Nanobody Edits at the Interface with a DUF1987 Protein

The target is a bacterial DUF1987 domain-containing protein, or possibly one domain of it: MDNLDITATETTPEIKFDFSNHHFLFGGESYPEHSDEFYRPILESIQQYSQNDSNEPATFVFKLTYFNSSSARVLMKLFELIDEMGENREINVEWHYHEEDDTMEEFGEDFSDDIENANFKLMSYSDD

The starting binder is a nanobody, numbered sequentially along its chain: EVQLVESGGGLVQAGGSLRLSCVASGITISNHFMAWYRQPPGNERDWVATIQGSNILYADSVKGRFTVSRDNAKNTLYLQMNSLEPEDTATYYCWDVQHAIWGQGTLVTVSS

Every structure and outcome here is a computed prediction rather than a laboratory measurement.

1. If the binder's isoleucine 29 and phenylalanine 33 become leucine, glycine 53 aspartate and glutamine 98 threonine, predicted binding falls sharply against the baseline, initially the starting design. Phe33 rests on the target's Leu4, Ile6, Pro41 and Ile42, and Gln98 on its Ile6, while Gly53 grazes its Asp2 and Ile29 makes no lasting contact. The mutant has no reliable pose, and no single edit can be blamed.

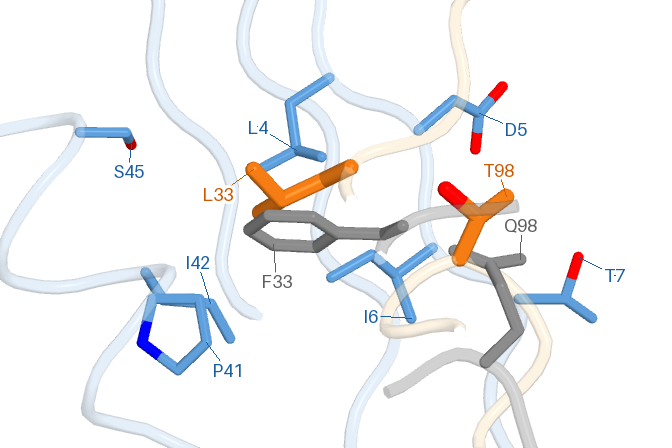
Phenylalanine 33 to leucine and glutamine 98 to threonine near target Leu4, Ile6 and Pro41, with old side chains gray, new ones orange and target residues blue. These views use one predicted model apiece and draw its polar contacts as dashes; a bond that most other predictions lack is treated as absent in the text.

2. Changing glutamine 52 to asparagine tightens the predicted hold on the target. This CDR2 residue keeps its hydrogen bond to the backbone of target Asn3, but gives up its bond to Asp2 and its packing on Asp2 and Leu4. Lost contacts do not explain a gain, although a shorter amide may be cheaper to immobilize. This mutant becomes the baseline.

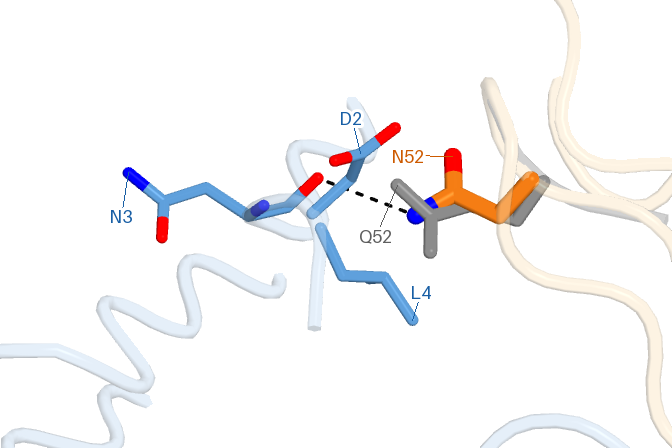
Glutamine 52 to asparagine beside target Asp2, Asn3 and Leu4.

3. Phenylalanine 33 to tyrosine and serine 54 to arginine are evaluated together, and the prediction is strongly unfavorable. Tyr33 leaves the target's Ile6, Pro41 and Ile42, lying against Asp2, Leu4 and Ser45 and bonding to the Asp2 backbone. Arg54 loses serine's hydrogen bonds to that aspartate, and the binder's Asn52, Asn55 and Leu57 also shed contacts. Either edit could be displacing CDR2.

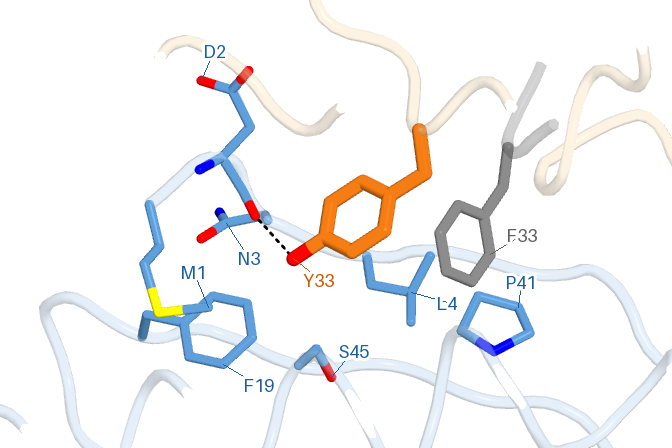
Phenylalanine 33 to tyrosine among target Asp2, Leu4, Pro41 and Ser45.

4. With tryptophan 95 changed to isoleucine, modelled binding deteriorates greatly. The CDR3 tryptophan covers the target's Glu37 and Phe38 and hydrogen-bonds to the Glu37 backbone, whereas isoleucine makes no stable contact. The site probably needs the indole's reach and its hydrogen-bond donor.

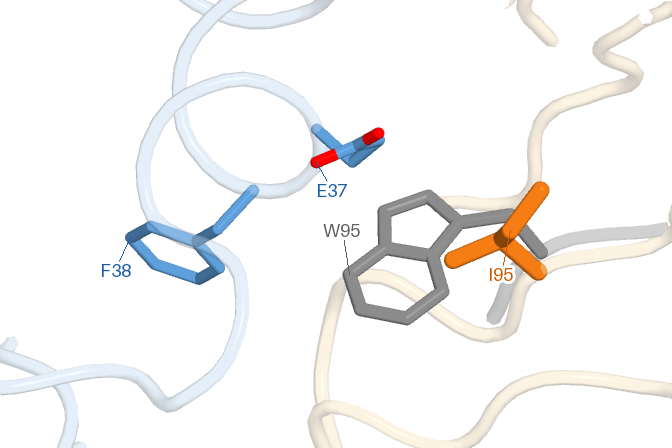
Tryptophan 95 to isoleucine next to target Glu37 and Phe38.

5. For this binder, leucine 57 to phenylalanine is predicted to hinder binding severely. Leucine lies against Glu44 and Gln48 on a target helix, but the mutant cannot be placed with confidence. A rigid ring may be too bulky there.

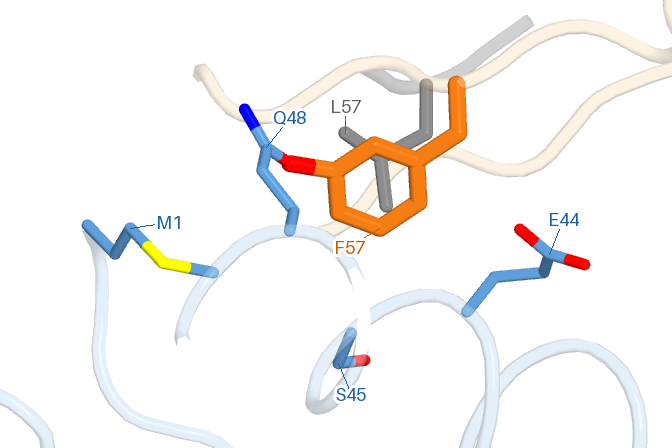
Leucine 57 to phenylalanine near target Glu44, Ser45 and Gln48.

6. As for asparagine 55 to arginine, the binder is expected to bind far worse. Asn55 touches the target's Met1 and Asp2 and bonds to the Asp2 backbone. No dependable pose remains with arginine, suggesting that compact fit matters more than a charge complementary to the aspartate.

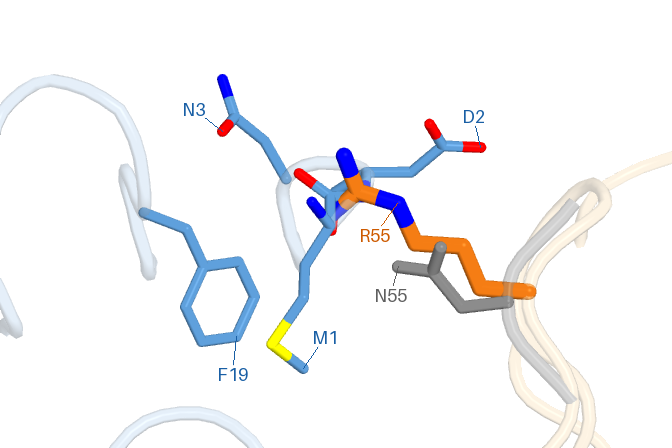
Asparagine 55 to arginine near target Met1, Asp2 and Asn3, with the mutant laid onto the earlier pose.

7. If phenylalanine 33 alone becomes leucine, predicted binding rises. The smaller CDR1 side chain keeps the target's Leu4 and Pro41 while releasing Ile6 and Ile42. It may let the surrounding loops settle closer, since the binder's Val97 now reaches Ile6, and its Asn52 and Gln98 bond to the backbones of target Asp2 and Thr7, respectively. The edit is carried forward, and the first mutant's decline probably arose from its other edits or their combination.

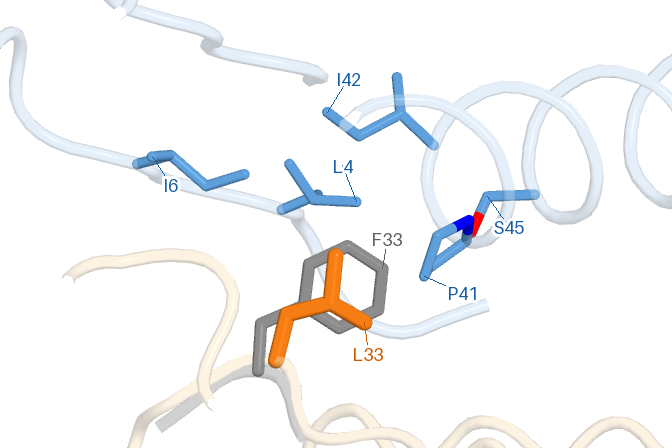
Phenylalanine 33 to leucine among target Leu4, Ile6, Pro41 and Ile42.

8. Changing asparagine 52 to serine greatly loosens the computed hold. Asparagine bonds to the backbone of the target's Asp2 and Asn3, and the mutant has no convincing pose. A short hydroxyl presumably cannot span these partners as an amide does.

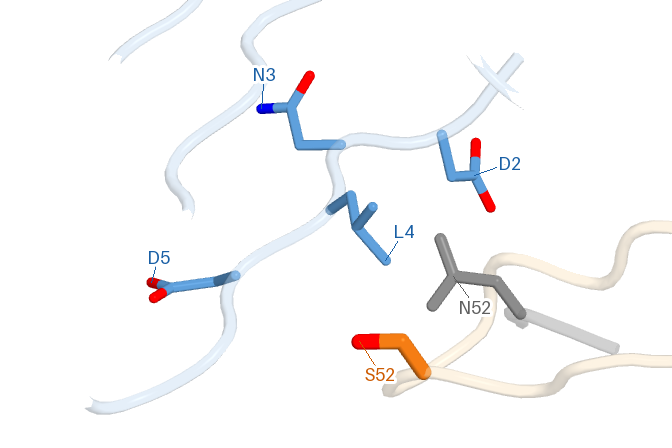
Asparagine 52 to serine beside target Asp2, Asn3 and Leu4.

9. Leucine 57 to isoleucine is evaluated with alanine 100 to glutamine, and the prediction is favorable. Ile57 preserves the packing on the target's Glu44 and Gln48. Gln100 extends from CDR3 to the target's Thr12 and Phe38, where alanine had no steady partner, although the binder's Val97 loses touch with target Ile6. The added reach is a plausible cause, but neither edit is tested alone. Both join the baseline.

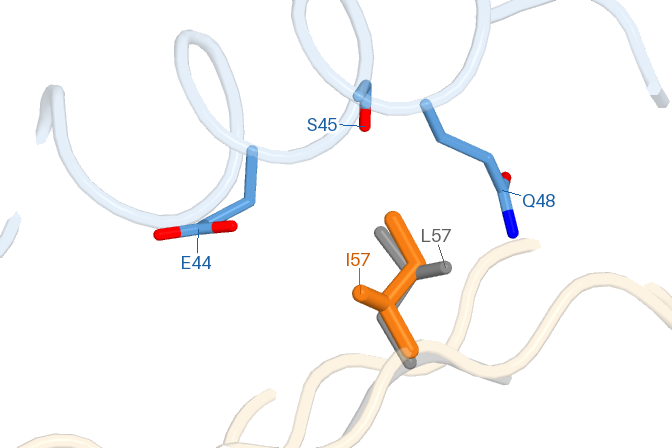
Leucine 57 to isoleucine against target Glu44, Ser45 and Gln48.

10. With leucine 33 changed to arginine, glycine 53 to valine, serine 54 to aspartate and isoleucine 56 to methionine, modelled binding deteriorates steeply. No reliable pose is found. Arginine would bring charge to the target's nonpolar Leu4 and Pro41, and aspartate would replace a hydrogen-bonding serine with a negative charge beside its Asp2. Gly53 and Ile56 only brush the target, and the individual effects cannot be separated.

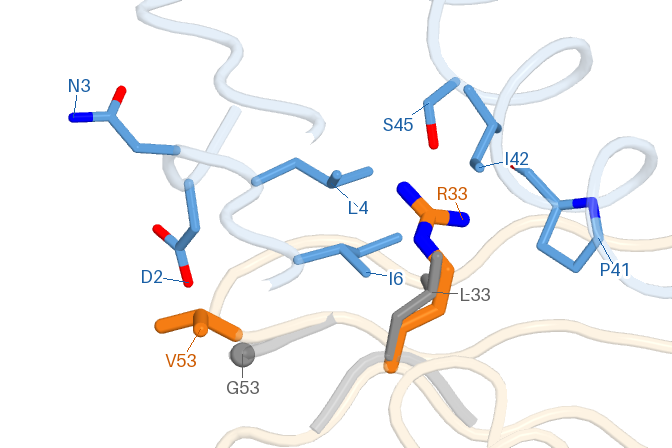
Leucine 33 to arginine and glycine 53 to valine near target Asp2, Leu4 and Pro41, with the mutant laid onto the earlier pose.

11. For this binder, asparagine 55 to lysine hinders predicted binding heavily. In the current baseline, asparagine touches the target's Met1 and hydrogen-bonds to its Gln48, whereas lysine merely leans on Gln48. As with arginine, a long cation seems a poor substitute for a short amide.

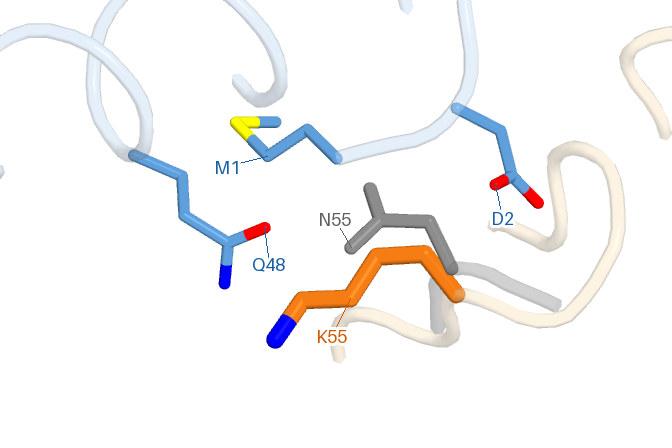
Asparagine 55 to lysine near target Met1, Asp2 and Gln48.

12. As for asparagine 55 to histidine with tryptophan 95 to glutamate, the binder is expected to bind much worse. The mutant lacks a trustworthy pose. Histidine removes the amide that bonds to target Gln48, while glutamate replaces the ring lying on target His34 and Glu37 with a charge that Glu37 could repel. Either may be responsible.

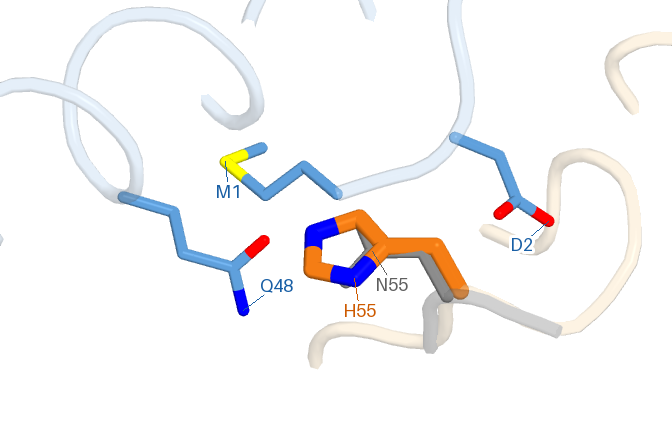
Asparagine 55 to histidine near target Met1, Asp2 and Gln48, with the mutant laid onto the earlier pose.

13. If isoleucine 56 becomes threonine, predicted binding stays about level. A glancing contact with the target's Gln48 becomes a hydrogen bond from the binder's backbone, so the side chain itself probably matters little. The baseline is unchanged.

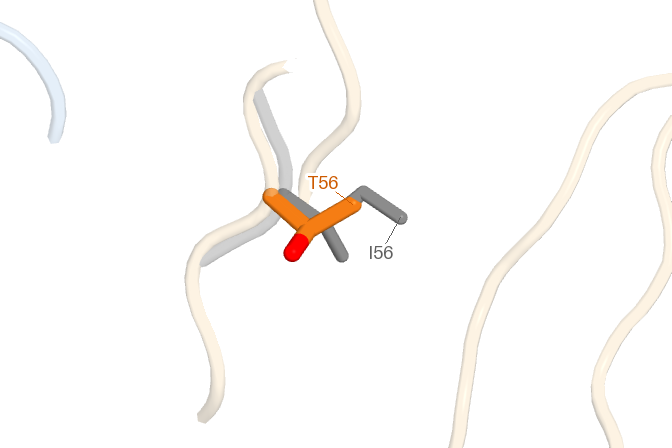
Isoleucine 56 to threonine, with no target residue close enough to be drawn.

14. Changing threonine 28 to aspartate, isoleucine 56 to threonine, glutamine 98 to asparagine and histidine 99 to threonine tightens the computed hold. Thr56 again bonds through its backbone to target Gln48. Asn98 trades glutamine's packing and hydrogen bond at target Thr7 for packing on Ile6, and the binder's Gln100 leaves target Phe38. Positions 28 and 99 have no lasting contact before or after. These contacts do not clearly explain the gain, and Thr56 alone is neutral. All four edits enter the baseline.

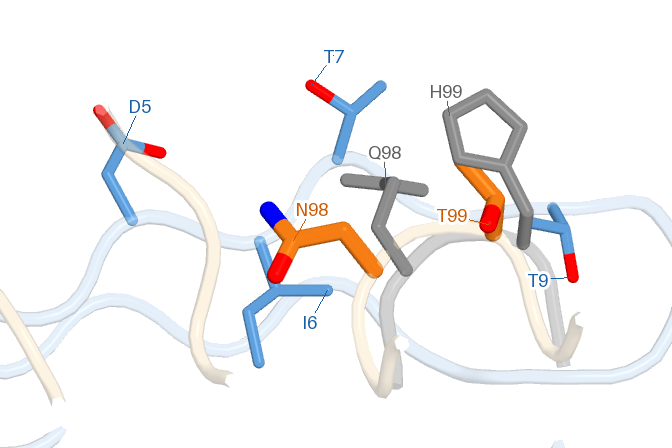
Glutamine 98 to asparagine and histidine 99 to threonine near target Ile6, Thr7 and Thr9.

15. Leucine 33 to tyrosine, asparagine 52 to leucine, isoleucine 57 to methionine and asparagine 98 to alanine are evaluated together, and the prediction is very unfavorable. Along the target, Tyr33 shifts from Leu4 toward Phe38, Leu52 exchanges bonds at Asp2 and Asn3 for packing on Asp5 and Ile6, Met57 abandons Glu44 and Gln48, and Ala98 leaves Ile6. The binder's Ser54, Asn55 and Trp95 also lose hydrogen bonds. The interface appears to slide, and a new salt bridge from binder Asp46 to target Arg40 does not compensate.

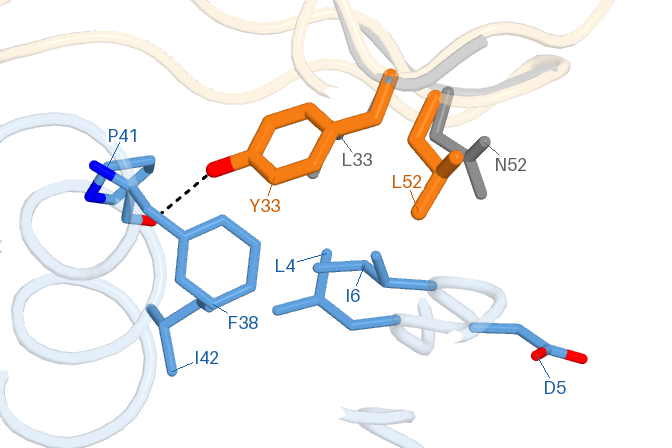
Leucine 33 to tyrosine and asparagine 52 to leucine near target Leu4, Ile6 and Phe38, with the old binder laid onto the new pose.

16. With asparagine 52 changed to aspartate, isoleucine 57 to leucine, valine 97 to alanine and asparagine 98 to glutamine, modelled binding deteriorates markedly. On the target, Asp52 bonds to the Asp5 backbone instead of Asp2 and Asn3, Leu57 retains only Ser45, Ala97 loses Pro41, and Gln98 moves from Ile6 to Thr9. The binder's Gln100 gains contacts, but its Ser54 and Asn55 lose hydrogen bonds. Losing the amide donor at 52 may contribute, though no edit is isolated.

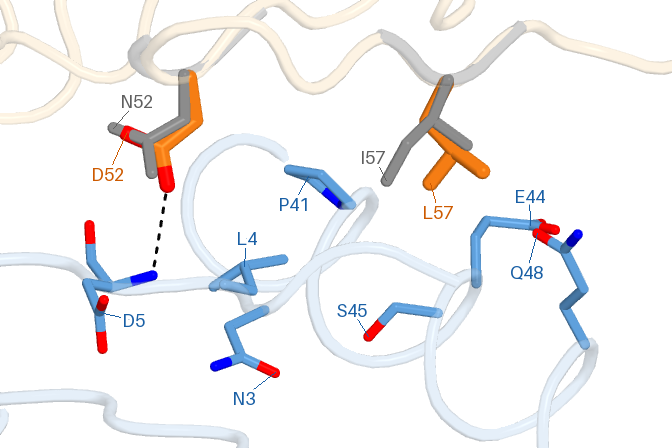
Isoleucine 57 to leucine and asparagine 52 to aspartate near target Asn3, Asp5 and Ser45, with the old binder laid onto the new pose.

The best design is mutant 14, which has a confidently modelled interface and is predicted to bind far better than the start: EVQLVESGGGLVQAGGSLRLSCVASGIDISNHLMAWYRQPPGNERDWVATINGSNTIYADSVKGRFTVSRDNAKNTLYLQMNSLEPEDTATYYCWDVNTQIWGQGTLVTVSS

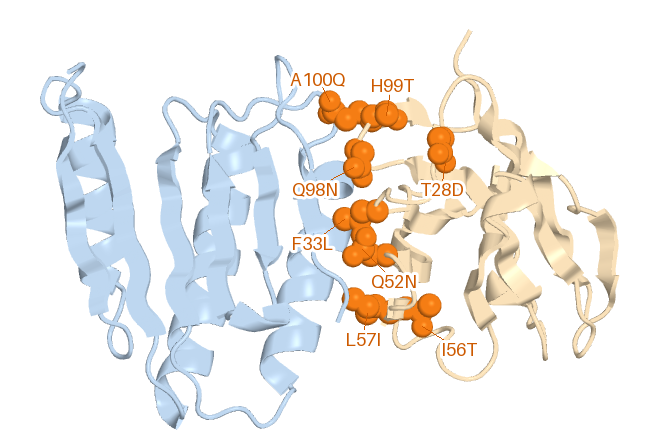
The final complex, with the target pale blue, the binder pale orange and side chains that differ from the start as orange spheres.

The predictions favor compact polar residues in CDR2 against the target's N-terminal loop: the binder's Asn52 bonds to the backbone of Asp2 and Asn3, Ser54 holds Asp2 through its own backbone, and Asn55 links Met1 with Gln48. They favor medium aliphatic side chains at 33, over the target's Leu4, Ile6 and Pro41, and at 57, along its Glu44, Ser45 and Gln48. The target's Glu37 and Phe38 appear to need the indole of Trp95, flanked in the binder by Val97, Tyr37 and Trp102, while the binder's Trp47 covers target Arg40 and Glu44 and its Gln100 reaches target Thr9 and Thr12. The predictions argue against serine at 52, long cations at 55, phenylalanine at 57 and isoleucine at 95. Tyrosine or arginine at 33 is also suspect, although each appears only alongside other edits.